# Antibody Fv designs against a Sphingopyxis autotransporter protein

The target is an outer membrane autotransporter barrel domain protein from an unclassified Sphingopyxis; the sequence may represent just one domain. The site lies on helices and mixes hydrophobic, polar and charged side chains. All structures and binding effects described here come from computation, not measurement.

Target sequence: MDRLDQIIELQSRFGALKQRAHDYRSNLGQQPEDQGLQLLDTVETVSRDQLDTLEKLKAQIIAGNSFLARFTLWMSNRNAAAMERLMNKAEEDVS

Starting Fv: VH: QVQLVQSGAEVKKPGASVKVSCETSGYNLEYFGISWVRQAPGHGLEWMGWITPLLDEINYAQKLQGRVTMTTDTSTSTAYMELRSLRSDDTAVYYCARSEVFLPYVDYWGQGTLVTVSS VL: DIQMTQSPSSVSASVGDRVTITCRASQGIGYYLAWFQHKPGKAPKLLIYAASRLFSGVPSRFSGSGSGTDFTLTISSLQPEDFATYYCQQYYMGSLTFGQGTRLEIK

Predicted starting complex, target first:
Amino acid sequence: MDRLDQIIELQSRFGALKQRAHDYRSNLGQQPEDQGLQLLDTVETVSRDQLDTLEKLKAQIIAGNSFLARFTLWMSNRNAAAMERLMNKAEEDVS
Amino acid sequence: QVQLVQSGAEVKKPGASVKVSCETSGYNLEYFGISWVRQAPGHGLEWMGWITPLLDEINYAQKLQGRVTMTTDTSTSTAYMELRSLRSDDTAVYYCARSEVFLPYVDYWGQGTLVTVSS
Amino acid sequence: DIQMTQSPSSVSASVGDRVTITCRASQGIGYYLAWFQHKPGKAPKLLIYAASRLFSGVPSRFSGSGSGTDFTLTISSLQPEDFATYYCQQYYMGSLTFGQGTRLEIK
Repeated sequence: MDRLDQIIELQSRFGALKQRAHDYRSNLGQQPEDQGLQLLDTVETVSRDQLDTLEKLKAQIIAGNSFLARFTLWMSNRNAAAMERLMNKAEEDVS
Repeated sequence: QVQLVQSGAEVKKPGASVKVSCETSGYNLEYFGISWVRQAPGHGLEWMGWITPLLDEINYAQKLQGRVTMTTDTSTSTAYMELRSLRSDDTAVYYCARSEVFLPYVDYWGQGTLVTVSS
Repeated sequence: DIQMTQSPSSVSASVGDRVTITCRASQGIGYYLAWFQHKPGKAPKLLIYAASRLFSGVPSRFSGSGSGTDFTLTISSLQPEDFATYYCQQYYMGSLTFGQGTRLEIK
């Protein structure tokens, strides 16, 4: 997969994660558990930071910095998978 | 309040193994990682590796590959580090520290466990 | 592994002084850098993460700056409790590494 295509896919995943966390918070009512609030804050914060990082990575790829691209993509894939697992667990516990 | 409490000091002979425990409280270990860091006398801090239960991920420092095993038991909120084939230069204070899974800087540290390796 | 090099190795300063400690990475690490304070017989304490973000409960006289390869920790007005060894740590690569430390001593 082309590195620009990977960035676009990751941005889609983190965008979806932000929306999942937003929707989940809206469905919890007024007093979610502290653990649930911490999880949602983590998902939203990390997703926002990852979206910013991926946007900057596009510029780095254009400038030919392939070493940073490889490691940054590895970290972003790892973080997306972790966030998806966290959201799956959170949504499962509500049901 | 976040707390990491480590097992007590140990004296070992070269060639033996040591297993240090790190009991966590005040947070859910499943959502965080644990890094292990050591400091030999007169030396700086040396990162040994980390474990993240959420991702089933373990990452060992290259220098220690093959000699170290890190595990967690999330049901008892305890992390473990085992170092095998001990040498005298493994004498150090060993720390566990909580890390963020996603931005893996460490924040809260255990009190340290002195491991002395001598004949 | 990414090498982290601190300077100076030690610094002598008086209470009230402004102190700057630098850290250089052998390759770019973005903003994935933390600063720690370590006193003998105690566990290290996190001061700064993400190069410039102050950790909860840390006095505002501590500040961090930099990105890429060059980073600084600044103590704007040195207090008696600030005499310690300071470490930077990168957390960008799959293996984390510390700088060798900077010992801050009372003049």

Numbering is sequential along each chain. Antibody residues are labeled heavy-chain or light-chain, and unlabeled residues belong to the target. Each design is compared with the parent sequence, the best one obtained up to that point.

In the starting model, heavy-chain F102 of CDR-H3 lies among T42, V46, N79, A82, M83 and L86. Heavy-chain E30, D56 and E57 form salt bridges with K89, R85 and R78, respectively, while light-chain Y92 and M93 rest on F71.

## Design 1: heavy-chain E30->I + Y31->N + L54->V + light-chain Y92->H

This design is a poorer predicted binder, and it yields no reliable pose. In the parent, heavy-chain E30 pairs with K89, heavy-chain Y31 and L54 cover L86, and light-chain Y92 hydrogen-bonds to T72 and the L68 backbone. Removing the charge while shrinking the other side chains plausibly weakens both ends of the interface.

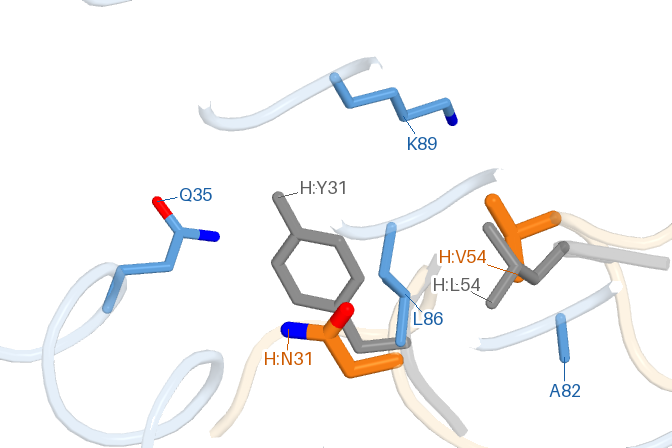
Heavy-chain L54->V and Y31->N, overlaid on the parent pose near Q35, A82, L86 and K89, with old side chains gray, new ones orange and target residues blue. Only one of the repeated predictions is pictured each time, with dashes for its possible hydrogen bonds; the text follows the consensus of the predictions, so the two can differ.

## Design 2: heavy-chain P104->D + light-chain G28->I + Y31->R + Y92->E

The calculation disfavors these mutations. The complex cannot be modeled with confidence, so only the old contacts offer clues. Heavy-chain P104 and light-chain G28 and Y31 make little or no contact, but light-chain Y92 stacks against F71, where a charged glutamate is probably a poor substitute.

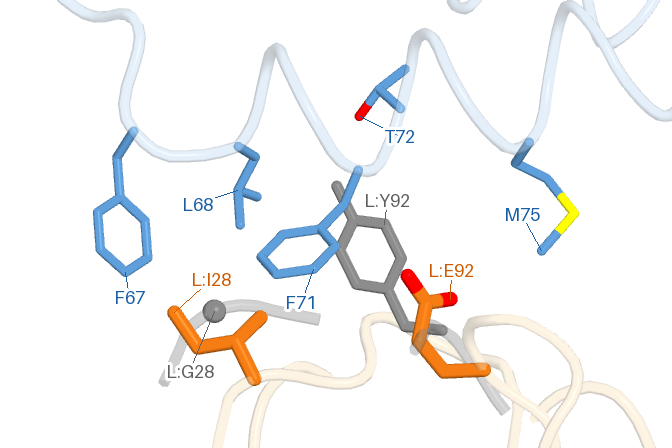
Light-chain Y92->E and G28->I beside F67, L68, F71, T72 and M75.

## Design 3: heavy-chain D56->G + light-chain G94->L

This pair is expected to enhance affinity and is carried forward. In CDR-L3, light-chain G94 only grazes F71 and W74, whereas leucine settles against W74, M75 and R78. Heavy-chain G56 gives up the R85 salt bridge, and heavy-chain Y31 gains a hydrogen bond to D93. The new hydrophobic packing may outweigh the lost ion pair.

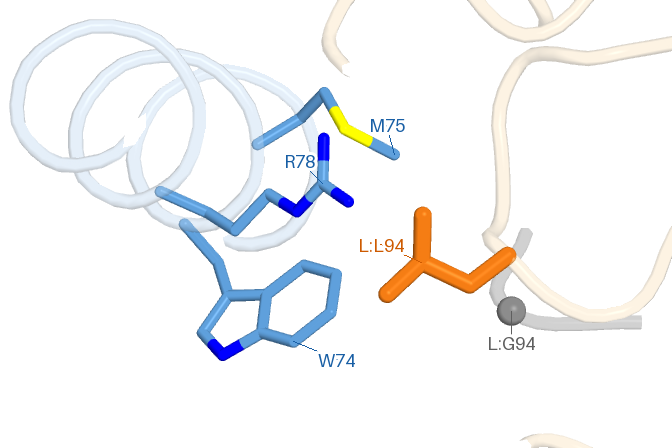
Light-chain G94->L near W74, M75 and R78, with the old binder overlaid on the new pose.

## Design 4: heavy-chain E57->N + L103->W + light-chain G28->K + Y92->S

A much weaker binder is expected, and no dependable pose emerges. Asparagine cannot reproduce the salt bridge from heavy-chain E57 to R78, and tryptophan may be too bulky where heavy-chain L103 meets V46. Light-chain G28 and Y92 contribute little contact in this parent's model.

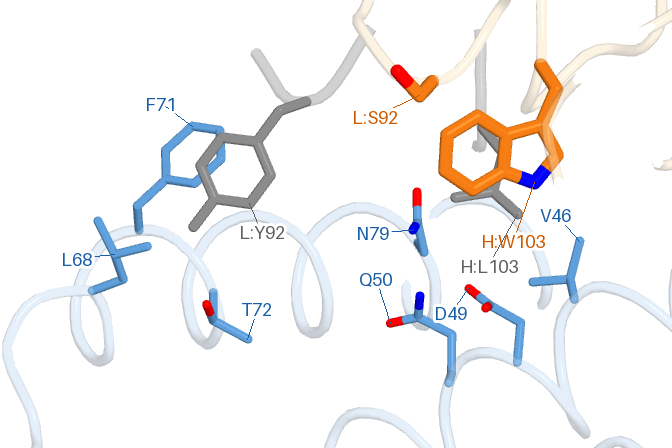
Heavy-chain L103->W and light-chain Y92->S with V46, D49, Q50, L68, F71, T72 and N79.

## Design 5: heavy-chain E30->D + L54->F + L55->F + light-chain Y31->S

Predicted affinity is essentially unchanged, and the parent sequence is retained. Heavy-chain D30 preserves the K89 salt bridge. In CDR-H2, heavy-chain F54 extends from L86 to R85 and K89, and heavy-chain F55 from A82 to R85 and L86. Light-chain S31 loses the tyrosine's faint contact with D49 and T53. The broader packing brings no evident net benefit.

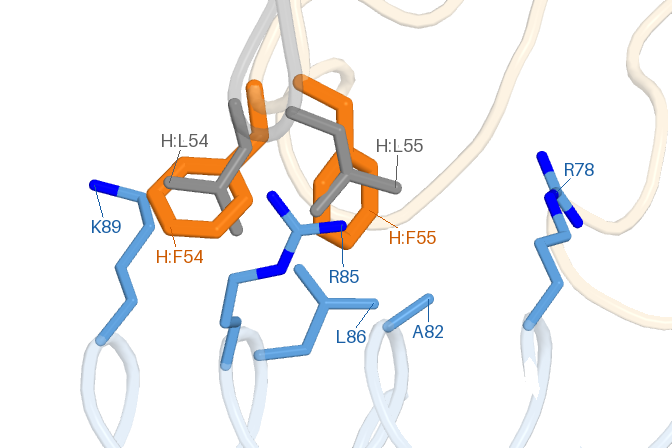
Heavy-chain L54->F and L55->F alongside R78, A82, R85, L86 and K89.

## Design 6: heavy-chain W50->K + L55->E + F102->W + light-chain G28->Y

This combination is strongly disfavored by the calculation, which leaves its pose unresolved. Heavy-chain F102 is enclosed by T42, V46, N79, M83 and L86, so a larger ring may not fit. The mutations also put charges where heavy-chain L55 contacts A82 and heavy-chain W50 brushes R78.

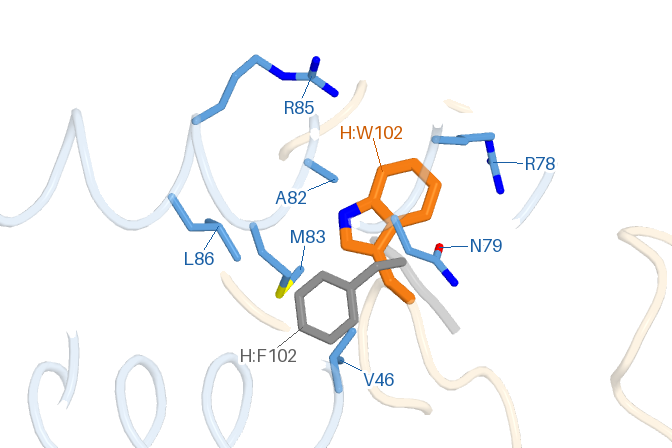
Heavy-chain F102->W amid V46, R78, N79, A82, M83, R85 and L86.

## Design 7: heavy-chain L54->F + light-chain G30->I

The result is a better predicted binder, which becomes the parent sequence. Heavy-chain F54 keeps the L86 contact and adds packing and a backbone hydrogen bond to R85. Light-chain I30 reaches T53, which glycine does not. Nearby, light-chain Y31 meets K56, light-chain Y32 hydrogen-bonds to T53, and heavy-chain L103 contacts D49. Because heavy-chain F54 also appears in the neutral design 5, closer engagement of CDR-L1 may be the difference.

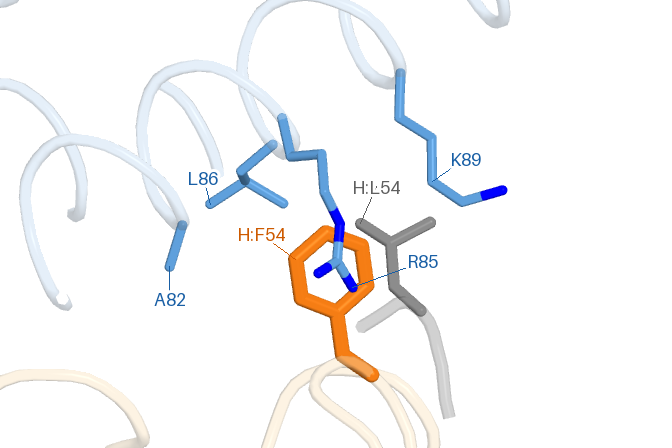
Heavy-chain L54->F against A82, R85, L86 and K89.

## Design 8: heavy-chain Y31->M + L55->N

These mutations are expected to reduce affinity sharply, and the variant has no trustworthy pose. In the parent, heavy-chain Y31 of CDR-H1 spans L39, L86 and K89, while heavy-chain L55 covers A82. Flexible methionine and polar asparagine probably suit these largely nonpolar surfaces less well.

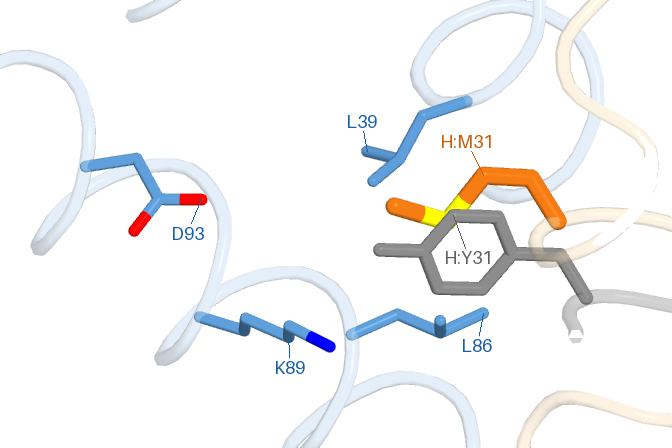
Heavy-chain Y31->M near L39, L86, K89 and D93.

## Design 9: heavy-chain F32->Y + V101->H + light-chain Y31->N + M93->G

The calculation favors this design, and all its mutations are kept. Heavy-chain H101 packs against T42, T45 and V46, apparently taking over surface from heavy-chain F102, whose backbone hydrogen bond moves from N79 to R78, the former partner of heavy-chain V101. Light-chain N31 retains the T53 hydrogen bond and K56 contact but releases D49 and D52. Heavy-chain Y32 only skims Q38, and light-chain G93 largely leaves F71. The rearranged CDR-H3 is a plausible source of the gain.

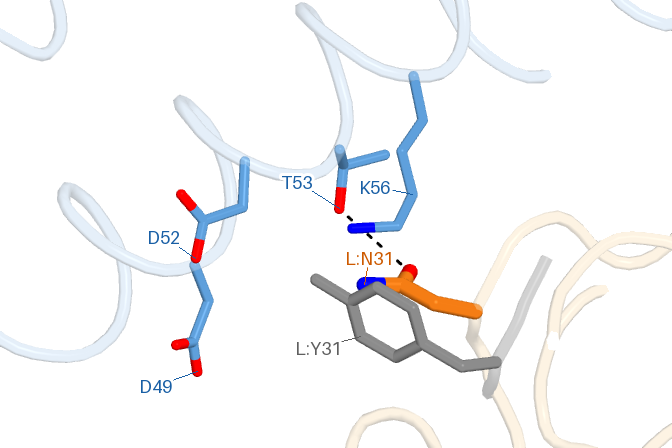
Light-chain Y31->N with D49, D52, T53 and K56.

## Design 10: heavy-chain L103->N + Y105->N + light-chain R53->K + Y92->F

This variant is expected to be a weaker binder. Light-chain F92 packs on L68 and F71 but, lacking a hydroxyl, loses the hydrogen bonds to T72 and the L68 backbone, a likely cost. Heavy-chain N103 loses the leucine's light touch on M75, R78 and N79, and heavy-chain position 105 stays out of contact. Light-chain K53 keeps the D49 salt bridge.

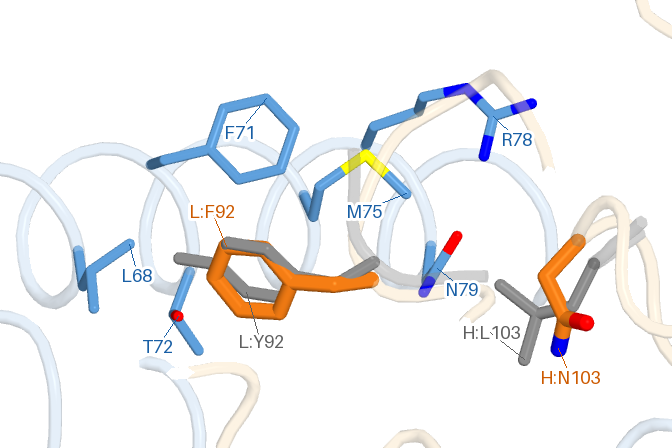
Light-chain Y92->F and heavy-chain L103->N near L68, F71, T72, M75, R78 and N79.

## Design 11: heavy-chain L55->F + light-chain Q27->M + N31->L + L94->K

A far poorer predicted binder results. Light-chain K94 abandons the leucine's packing on W74 and M75, suggesting that this patch is unsuited to a charge. Light-chain L31 contacts D52 and K56 but cannot hydrogen-bond to T53, and heavy-chain F102 loses its bond to R78. Added contacts from heavy-chain F55 to R85 and, marginally, light-chain M27 to L68 do not appear to compensate.

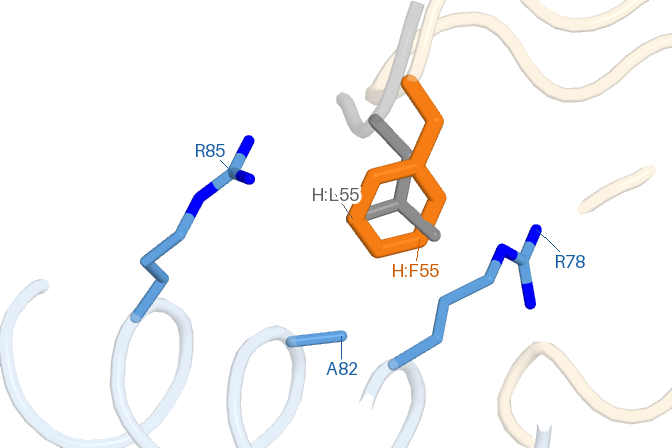
Heavy-chain L55->F beside R78, A82 and R85.

## Design 12: light-chain Y32->S + L94->Y

The pair is expected to reduce affinity. Light-chain Y32 hydrogen-bonds to Q50 and lies against T53, and serine, presumably too short, does neither. Light-chain Y94 stays on W74 and trades M75 for packing and a hydrogen bond with R78, while heavy-chain F102 loses its own R78 bond. New contacts elsewhere, including heavy-chain Y32 with T42, seem insufficient.

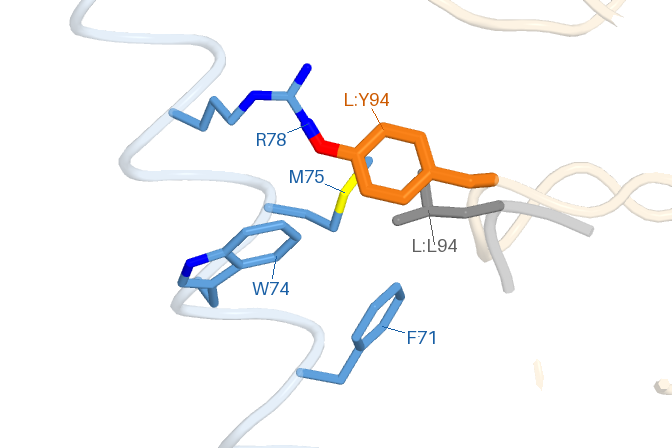
Light-chain L94->Y with F71, W74, M75 and R78.

## Design 13: heavy-chain Y31->F + L55->Y + H101->K + F102->Q

The calculation heavily disfavors this set and gives no confident placement. In the parent, heavy-chain H101 covers T42, T45 and V46, and heavy-chain F102 covers M83 and L86. Putting lysine and glutamine on this hydrophobic surface is a likely penalty, though the changes at heavy-chain 31 and 55 may contribute.

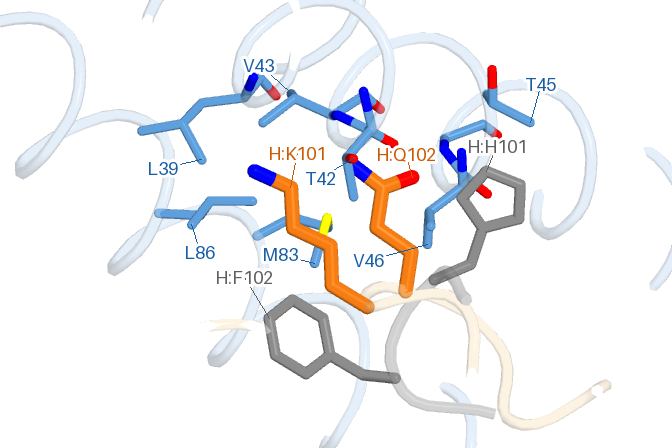
Heavy-chain F102->Q and H101->K, overlaid on the parent pose near L39, T42, T45, V46, M83 and L86.

## Design 14: heavy-chain L29->I + L103->Q + light-chain S52->D + R53->K

This design is expected to be a stronger binder and replaces the parent sequence. Heavy-chain Q103 turns a marginal contact with N79 into a hydrogen bond, perhaps through reach that the asparagine of design 10 lacks. In CDR-L2, light-chain R53 pairs with D49 but sits near the like-charged R48; lysine avoids R48, packs on D49 and forms a salt bridge with the target's D52. That mutation also occurs in the disfavored design 10, so it does not guarantee a gain. Heavy-chain I29 and light-chain D52 make no stable target contact.

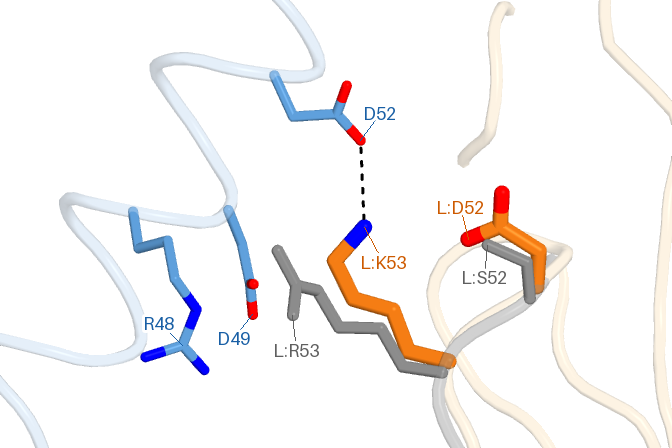
Light-chain R53->K and S52->D near the target's R48, D49 and D52.

## Design 15: heavy-chain Y31->V + F54->L + light-chain Y32->R + L94->Q

Predicted affinity falls steeply, and no credible pose is obtained. The mutations remove the rings of heavy-chain Y31 and F54 from L86 and K89, and that of light-chain Y32 from T53 and M75. They also place a polar amide where light-chain L94 meets W74. Their combined loss of packing could account for the result.

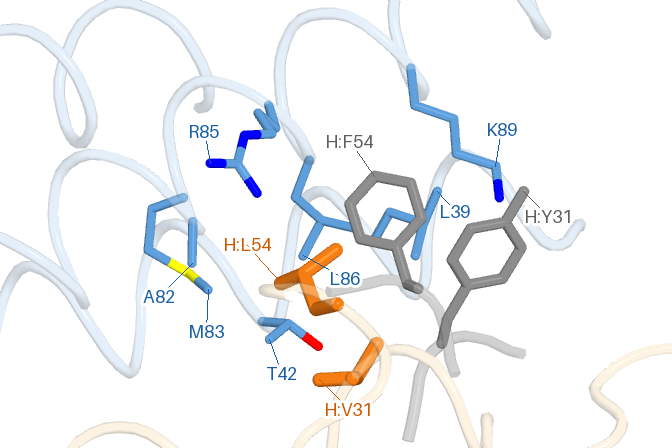
Heavy-chain F54->L and Y31->V with L39, T42, A82, M83, R85, L86 and K89.

## Design 16: heavy-chain N28->S + L55->V

These mutations give a much poorer predicted binder. Heavy-chain S28 moves into closer contact with Q35, but the shorter heavy-chain V55 only grazes A82 and R85. In CDR-H3, heavy-chain H101 loses V46, and heavy-chain F102 and Q103 lose their hydrogen bonds to R78 and N79. Leucine may help seat the heavy chain, although the local changes do not fully explain so large an effect.

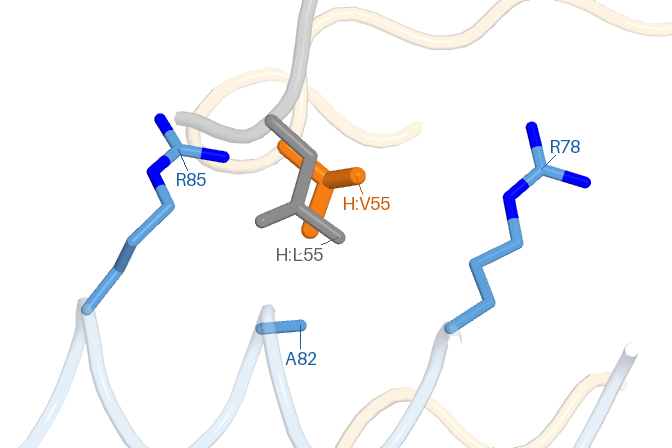
Heavy-chain L55->V near R78, A82 and R85.

## Overall best design

Design 14, which accumulates the mutations of designs 3, 7, 9 and 14, is a far better predicted binder than the starting Fv. Its modeled interface is of moderate confidence.

Final Fv: VH: QVQLVQSGAEVKKPGASVKVSCETSGYNIEYYGISWVRQAPGHGLEWMGWITPFLGEINYAQKLQGRVTMTTDTSTSTAYMELRSLRSDDTAVYYCARSEHFQPYVDYWGQGTLVTVSS VL: DIQMTQSPSSVSASVGDRVTITCRASQGIINYLAWFQHKPGKAPKLLIYAADKLFSGVPSRFSGSGSGTDFTLTISSLQPEDFATYYCQQYYGLSLTFGQGTRLEIK

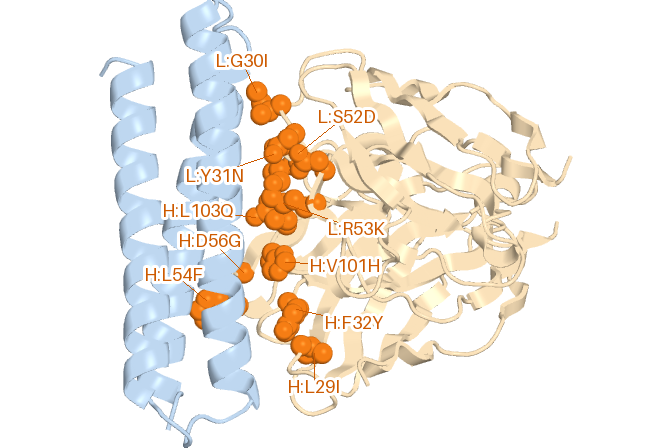
The final complex, with the target pale blue, the binder pale orange and side chains that differ from the start shown as orange spheres.

## What the predictions favor

No mutation is tested alone, so preferences at individual positions are inferences.

On the heavy chain, the predictions favor aromatic rings around L86: tyrosine at 31 and phenylalanine at 54 and 102. They also favor leucine at 55 over A82, glutamate at 57 opposite R78, histidine at 101 on T45 and V46, and glutamine at 103 to reach N79.

On the light chain, they favor isoleucine at 30 near K56 and L68, and leucine at 94 on W74. Hydrogen-bonding side chains suit the polar groups: asparagine at 31 for T53, tyrosine at 32 for Q50, and tyrosine at 92 for T72 and the L68 backbone. Lysine at 53 complements the target's D49 and D52.

The calculations argue against charged or small polar replacements on the hydrophobic patches, shortening heavy-chain L55, and replacing heavy-chain Y31 or F102 or light-chain Y32 or Y92. The salt bridge to R85 appears dispensable, and extra aromatic bulk alone does not ensure better predicted affinity.